The binder covers a mostly helical patch on an acyl carrier protein from Flavobacteriales, where exposed hydrophobic side chains lie among aspartates and glutamates, with loop residues alongside. The binder itself is an antibody Fv with two chains, VH and VL. All structures and outcomes here are model predictions, and experiments might show something different.

Target sequence: MDEFKIRFNKLLVHKFGVHQNQIRPEAYFTKDLGADMLDIVELMLEFENEFNIAIPENEAEKLNTFGDAETYIRNVIENADS

Starting design: VH: QVQLQESGPGLVKPSETLSLTCTVSGFSDNQGLMHWVRQAPGKGLEWLGVIWWTGTTFYNTPFTSRLTISVDTSKNQFSLKLSSVTAADTAVYYCARYKFLSGEHWGQGTLVTVSS VL: EIVLTQSPDFQSVTPKEKVTITCRASQSVGTILHWYQQKPDQSPKLLIKHASTLQSGIPSRFSGSGSGTDFTLTINSLEAEDAATYYCQQASSLPGTFGQGTKLEIK

The predicted pose of the binder on its target:
Amino acid sequence: MDEFKIRFNKLLVHKFGVHQNQIRPEAYFTKDLGADMLDIVELMLEFENEFNIAIPENEAEKLNTFGDAETYIRNVIENADS
Amino acid sequence: QVQLQESGPGLVKPSETLSLTCTVSGFSDNQGLMHWVRQAPGKGLEWLGVIWWTGTTFYNTPFTSRLTISVDTSKNQFSLKLSSVTAADTAVYYCARYKFLSGEHWGQGTLVTVSS
Amino acid sequence: EIVLTQSPDFQSVTPKEKVTITCRASQSVGTILHWYQQKPDQSPKLLIKHASTLQSGIPSRFSGSGSGTDFTLTINSLEAEDAATYYCQQASSLPGTFGQGTKLEIK
């Protein structure tokens, strides 16, 4: 597990109380974890803060699973390093 | 245990600004997520807005021009200001905090009466 | 804005009987529909989250079902302490909205 994934999982476990086995790429925030819209916004804000990135509303709408979020954040971080 | 307590003046004159504070106590590994709901006497619940720990806010549409929600993280205090009040703003005001994927905590509510 | 319409507005009920309250959304909210109980002079209390997930400390006589636009709160074998006003809330989109409430009284 690389450093990014460790940070990603740690954030979800410690800040949101998600159990580590719930962090599956295909798991939906809403139907699989029971998140409502207030939860979704909080999650996106925590991602922005943890990784020092921006997640515009139009991009946030597309992030419906842990895999979606992980892929997006990795891409933004990699592009910022160039 | 998380506990919430609303405080502020119970009487506000028309056209003035209603100001409330919600103080949070107890241990929490999350913070800053607070929403406000009000209930006019004999009526239903009306969601006002929310503030996240970052200071990000979202206000219900009828209130976007009059409502300000803020947070002082050093005091674990959340504030609500509603400007240009009328008799229609008379209500019990609740603050409520909830944690991701868990239950909610509500204050006991405070009645604010708008009257000359 | 998503409008929630509850039915009935008011119901007088005999203890031990089954009570059904409905909530209809003006557009789909998936399963992101919560139910609250509010007793006189008290703050609302979350009963059911996400259509059917019973919250800790809530008696098992309460249950919820539904998805999309039609939702039901059920109280099996009503107790006197269940006299209260019940609200549904959608949280699928901001701003979250509440239904108008259903008041239950005990005969």
């Amino acid at each position: 597990m690389d450093e990014f994934k460790i940070r990603f999982n740690k954030l979800l476990v410690h800040k949101f109380g998600v159990h580590q086995n719930q962090i599956r790429p295909e798991a939906y925030f809403t139907k699989d974890l029971g998140a409502d819209m207030l939860d979704i916004v909080e999650l996106m804000l925590e991602f922005e803060n943890e990784f020092n990135i921006a997640i515009p509303e139009n991009e946030a709408e597309k992030l419906n699973t842990f895999g979606d979020a992980e892929t997006y954040i990795r891409n933004v971080i990699e592009n910022a390093d160039s | 245990q998380v506990q919430l307590q609303e405080s502020g003046p119970g009487l506000v004159k028309p056209s003035e600004t209603l100001s409330l504070t919600c103080t949070v106590s107890g241990f929490s590994d999350n913070q800053g997520l607070m929403h406000w709901v009000r209930q006019a006497p004999g009526k239903g619940l009306e969601w006002l807005g929310v503030i996240w720990w970052t200071g990000t806010t979202f206000y219900n549409t009828p209130f976007t021009s009059r409502l300000t929600i803020s947070v002082d993280t050093s005091k674990n205090q959340f504030s609500l200001k509603l400007s240009s009040v009328t008799a229609a703003d008379t209500a019990v005001y609740y603050c409520a905090r909830y944690k991701f994927l868990s239950g909610e905590h509500w204050g006991q509510g405070t009645l604010v009466t708008v009257s000359s | 804005e998503i409008v929630l319409t509850q039915s009935p507005d008011f119901q007088s009920v005999t203890p031990k009987e089954k009570v059904t309250i409905t909530c209809r959304a003006s557009q789909s909210v998936g399963t992101i529909l919560h139910w609250y109980q509010q007793k006189p002079d008290q703050s609302p209390k979350l009963l059911i989250k996400h259509a059917s997930t019973l919250q800790s400390g809530i008696p098992s006589r309460f249950s919820g079902s539904g998805s999309g636009t039609d939702f039901t709160l059920t109280i099996n074998s009503l107790e006197a302490e269940d006299a209260a006003t019940y609200y549904c809330q959608q949280a699928s989109s901001l701003p979250g909205t509440f239904g108008q409430g259903t008041k239950l009284e005990i005969k």

Numbering runs sequentially along each chain, not by an antibody scheme. Binder residues carry VH or VL, and residues without that prefix are the target's.

## VH L33R and VH V50L

What happens when VH L33R in CDR-H1 is combined with VH V50L in CDR-H2? Predicted affinity falls, and the starting design remains the running best.

VH L33 only grazes E42, whereas the arginine forms salt bridges with D36, D39 and E42 and rests against L38. VH position 50 touches L38 with either side chain. Elsewhere, VH K99 gains a hydrogen bond to the K15 backbone, but VH W52 loses its bond to the L38 backbone, VL H34 loses its bond to D36, and VL I32 leaves T30. Two larger side chains may crowd the area around L38, though neither can be blamed alone.

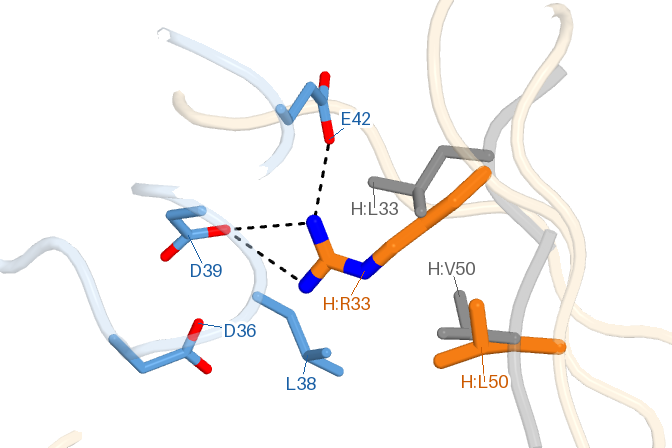
VH L33R and VH V50L near D36, L38, D39 and E42, with old side chains in gray, new ones in orange and target residues in blue. Throughout, dashed lines are the polar contacts of just the one model drawn; only those that persist from model to model count as bonds in the text.

## VH W53Y and VH F100N

How does the design respond to VH W53Y in CDR-H2 together with VH F100N in CDR-H3? It becomes a far poorer predicted binder, and both substitutions are dropped.

In the running best, VH W53 hydrogen-bonds to E46 and lies against N49, while VH F100 contacts F16, A35 and D39. The variant cannot be placed reliably on the target, so its contacts are unknown. Trading a phenyl ring for a small polar amide plausibly costs hydrophobic contact, but the tyrosine may also contribute.

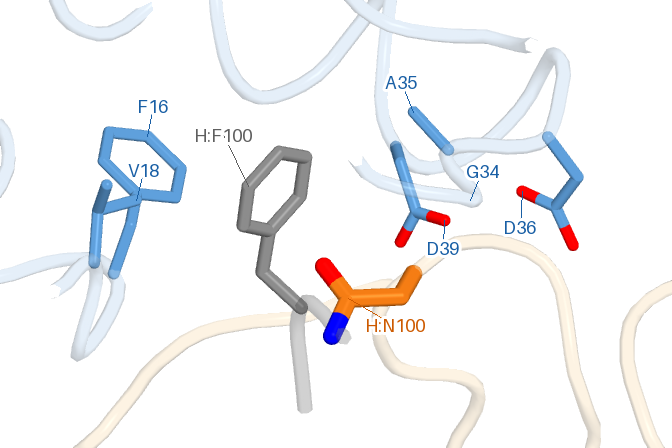
VH F100N, with the variant laid onto the earlier design's pose, near F16, A35 and D39.

## VH H35I

What does VH H35I do in CDR-H1? Predicted affinity rises, making this variant the running best.

The histidine has no stable contact with the target, while the isoleucine reaches L38. VH L101 also takes over the A35 contact from VH F100 and makes a backbone hydrogen bond to D39. A side chain more hydrophobic than histidine probably suits the surroundings of L38.

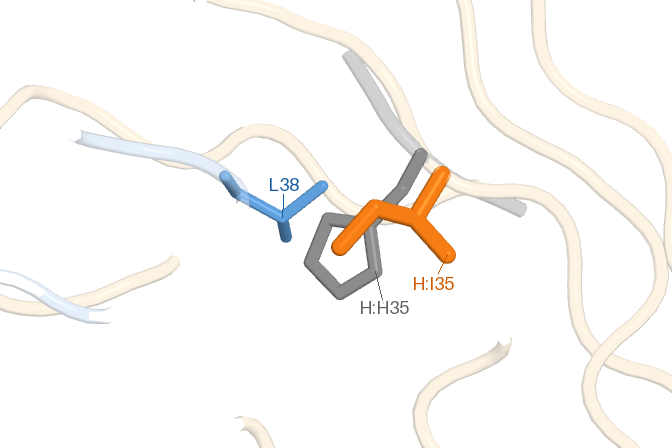
VH H35I beside the target's L38.

## VH W52I

How does isoleucine compare with tryptophan in the CDR-H2 substitution VH W52I? The variant is predicted to bind more weakly, so the tryptophan stays.

VH W52 spreads across L38, V41, E42 and L45 and donates a hydrogen bond to the L38 backbone. Isoleucine keeps only L45, and VH F100 also loses touch with L43. Hydrophobic character alone seems insufficient here, perhaps because a short branched chain cannot replace a broad ring.

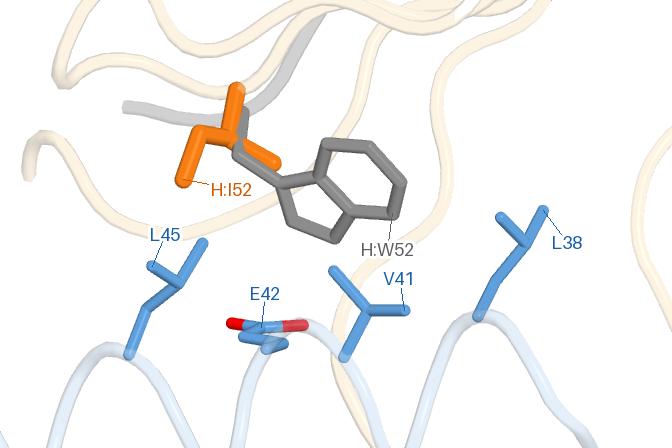
VH W52I with L38, V41, E42 and L45.

## VL G96L

What follows from adding a side chain in CDR-L3 with VL G96L? The result is a better predicted binder, and the running best now carries both VH H35I and VL G96L.

Glycine makes no lasting contact, but leucine settles against L38. Meanwhile VH I35 eases away from L38, and VH L101 gives up its contacts with A35 and D39. The gain despite these losses suggests that filling the space on the VL side of L38 is valuable.

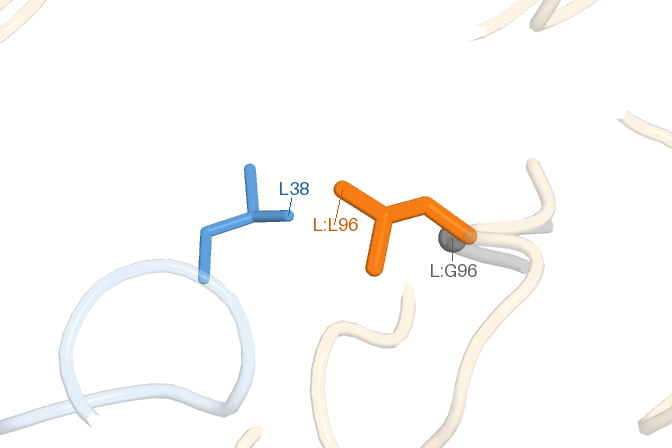
VL G96L beside the target's L38.

## VL K49N

Does the framework substitution VL K49N make a difference? Predicted affinity is about the same, and the lysine is retained.

VL K49 forms a salt bridge with D39 in the starting design, but in the running best it only brushes G34 and D39. Asparagine has no consistent contact. There is apparently little left to lose at this position.

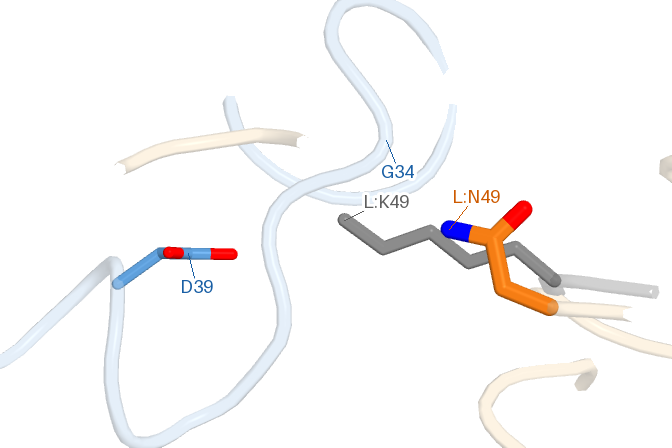
VL K49N near G34 and D39.

## VH Q31S and VH W52Y

Where does pairing VH Q31S in CDR-H1 with VH W52Y lead? The variant is predicted to bind about as tightly as the running best, which stays in place.

The glutamine leans on K15, while serine just skims K15 and E46. Tyrosine keeps only the L45 contact of VH W52, much as isoleucine does, so the contacts do not explain the different outcome. An aromatic ring may be an adequate substitute, or the serine may offset a loss.

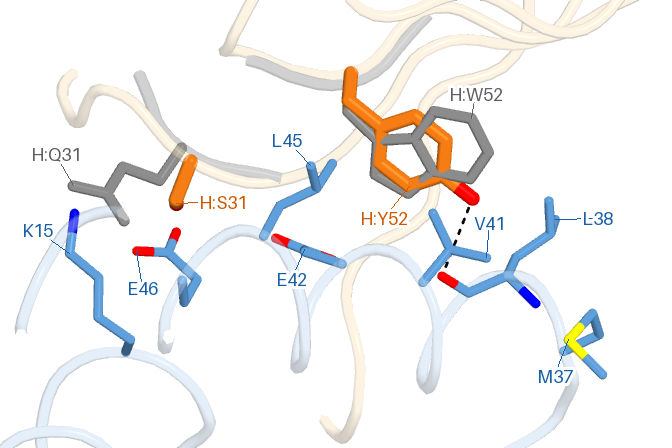
VH W52Y and VH Q31S with target residues including K15, L38, L45 and E46.

## VH W52T and VL H34K

What comes of VH W52T alongside VL H34K in CDR-L1? Predicted affinity decreases, and neither substitution is kept.

The lysine turns a marginal contact with D36 into a salt bridge. Threonine, however, holds only L45 out of the tryptophan's four partners. VH W53 trades its E46 hydrogen bond and N49 contact for L45, VH F100 gains a backbone bond to E42, and VL H50 loses a bond to the A35 backbone. Losing the ring is a likely cause, given VH W52I, but the lysine's own effect cannot be separated.

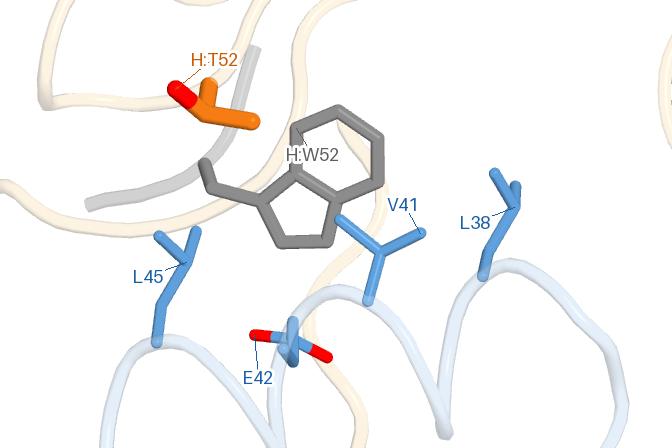
VH W52T with L38, V41, E42 and L45.

## VH Y98D

How does VH Y98D in CDR-H3 fare? Predicted affinity falls sharply, and the variant is set aside.

The tyrosine hydrogen-bonds to D36 and fits against D36, L38 and D39. With aspartate, no dependable bound arrangement emerges. The substitution probably does double harm, removing a ring from beside L38 and bringing a negative charge close to two others.

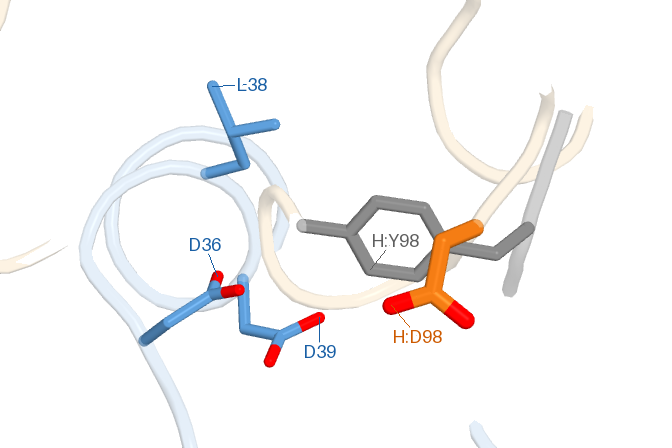
VH Y98D, with the variant overlaid on the earlier design's pose, near D36, L38 and D39.

## VL A91Q

What is the effect of VL A91Q in CDR-L3? This variant is a poorer predicted binder, so alanine remains.

Both residues touch D36 and make a backbone-to-backbone hydrogen bond with M37. The losses are among their neighbours: VH Y98 no longer bonds to D36, nor VL H50 to the A35 backbone. The longer glutamine may disturb these groups while adding nothing of its own.

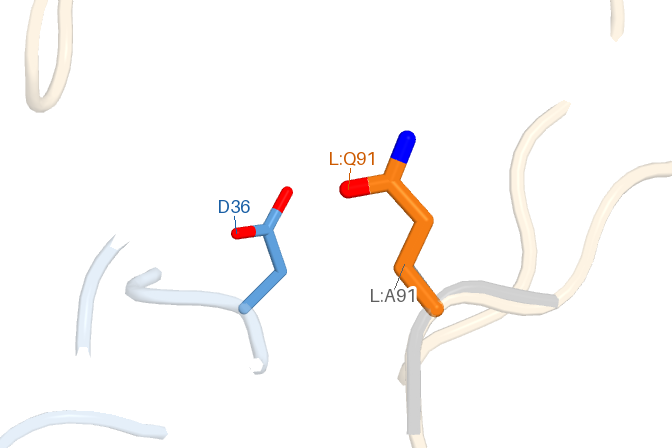
VL A91Q beside the target's D36.

## VH I35Y and VH Y98K

What if VH I35Y and VH Y98K are made together? The variant is predicted to bind more tightly and becomes the running best.

Tyrosine at VH position 35 sits against L38, which the isoleucine by now hardly reaches. At VH position 98, lysine replaces a hydrogen bond to D36 with salt bridges to both D36 and D39, and still touches L38. VH T56 meets L45 and VH L101 regains A35 and D39, while VL H50 loses its packing against G34 and its bond to A35. Charge pairing is an appealing explanation that also fits the aspartate result, although the improvement belongs to the two substitutions jointly.

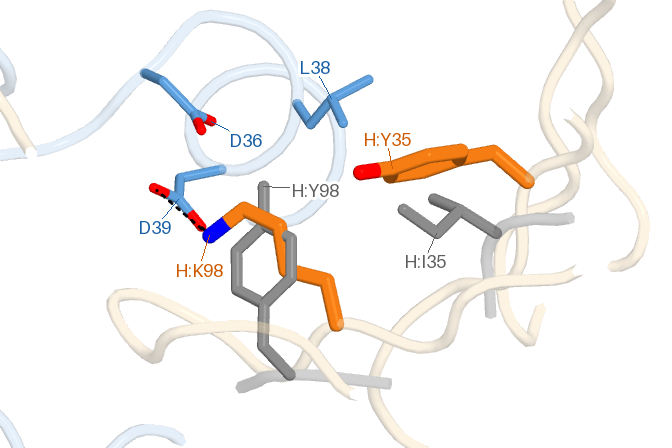
VH Y98K and VH I35Y with D36, L38 and D39.

## VH W53H

Does the change of ring in VH W53H matter? Predicted affinity hardly moves, and the running best keeps its tryptophan.

Histidine preserves the hydrogen bond to E46 and the contacts with E42 and E46, giving up only N49. A smaller ring that can still hydrogen-bond appears to be enough.

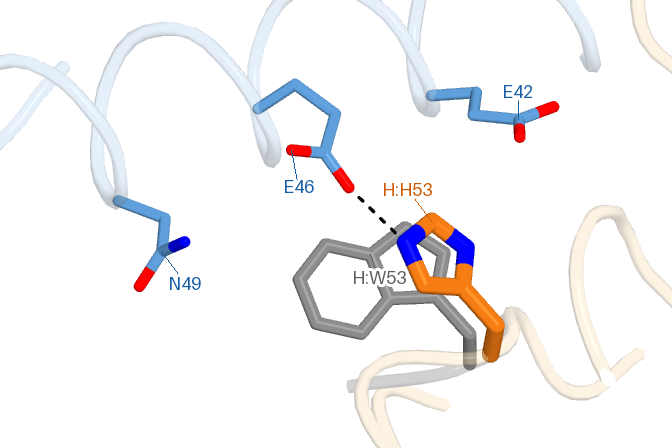
VH W53H with E42, E46 and N49.

## VH L101K and VL S93W

How do VH L101K in CDR-H3 and VL S93W in CDR-L3 act together? The variant is neither a better nor a poorer predicted binder to any clear degree, and it is not carried forward.

VH L101 touches the target's L33, A35 and D39, with a backbone bond to D39. Lysine instead meets G17 and bonds to the backbone of the target's L33. VH F100 exchanges L43 for G34 and A35, and VL H50 picks up G34, which may compensate. At VL position 93, tryptophan grazes M37 just as serine does.

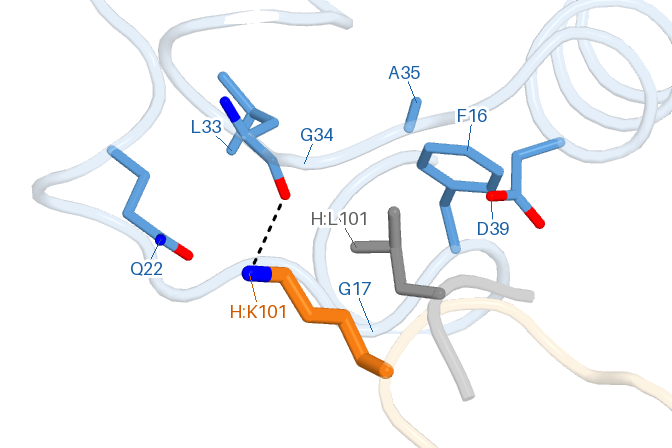
VH L101K with target residues including G17, L33, A35 and D39.

## VH L101F

And what about VH L101F on its own? Predicted affinity stays roughly level, so the leucine remains.

Phenylalanine lies against the target's V18 and L33 and lets go of A35 and D39. VH F100 shifts from the target's L33 to A35, VL H50 gains contact with G34, and VH T56 leaves L45. This part of the interface seems to allow several comparable arrangements.

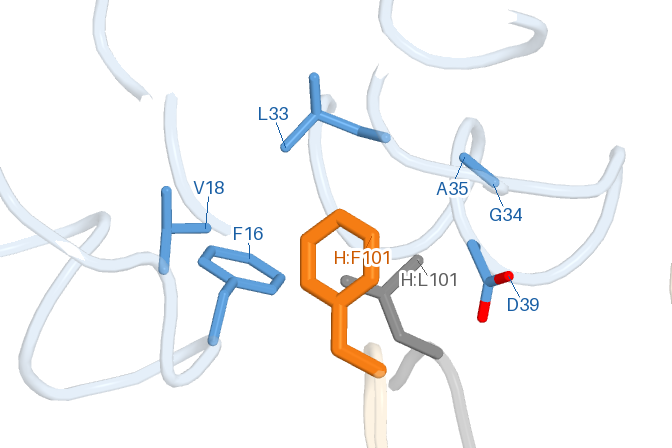
VH L101F with target residues including V18, L33, A35 and D39.

## VH Y35F

What does removing a hydroxyl through VH Y35F do? Predicted affinity is essentially unchanged, and the tyrosine is kept.

Phenylalanine lacks the tyrosine's steady contact with L38, while VL H50 comes to rest against G34. Neither the hydroxyl nor that particular L38 contact appears essential. This hints that VH K98 supplies much of the earlier joint gain, though a benefit from the ring itself is not excluded.

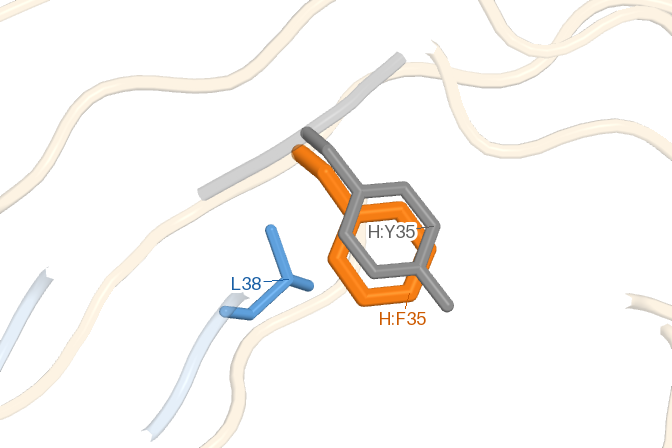
VH Y35F beside the target's L38.

## The overall best and what the target favors

The overall best differs from the start by VH H35Y, VH Y98K and VL G96L. It is a far better predicted binder than the starting design, and its interface is modelled with confidence.

Final design: VH: QVQLQESGPGLVKPSETLSLTCTVSGFSDNQGLMYWVRQAPGKGLEWLGVIWWTGTTFYNTPFTSRLTISVDTSKNQFSLKLSSVTAADTAVYYCARKKFLSGEHWGQGTLVTVSS VL: EIVLTQSPDFQSVTPKEKVTITCRASQSVGTILHWYQQKPDQSPKLLIKHASTLQSGIPSRFSGSGSGTDFTLTINSLEAEDAATYYCQQASSLPLTFGQGTKLEIK

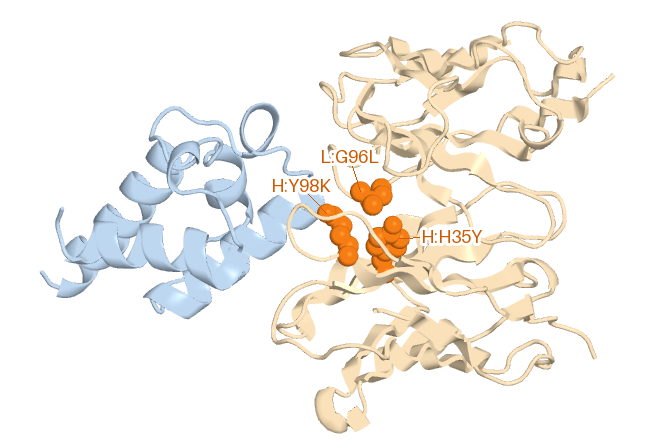
The whole final complex, with the target in pale blue, the binder in pale orange and the side chains that differ from the start as orange spheres.

The predictions favor a hydrophobic enclosure for L38 with a positive charge beside it. Leucine at VL 96 helps form that enclosure, tyrosine or phenylalanine serves at VH 35, and lysine at VH 98 pairs with D36 and D39. Along the helix, they favor an aromatic residue at VH 52 and a hydrogen-bonding ring at VH 53, facing E46. VH F100 covers F16 and L43 and seems worth keeping, although it is never changed alone. VL 91 does better as alanine than as glutamine, while VH 101 and VL 49 tolerate the substitutions tried.

The predictions argue against a negative charge at VH 98, short branched side chains at VH 52, and extra bulk that appears to displace neighbouring hydrogen bonds. Even on this acidic surface, new salt bridges accompany higher predicted affinity only when the hold of VH W52 on L38 is preserved.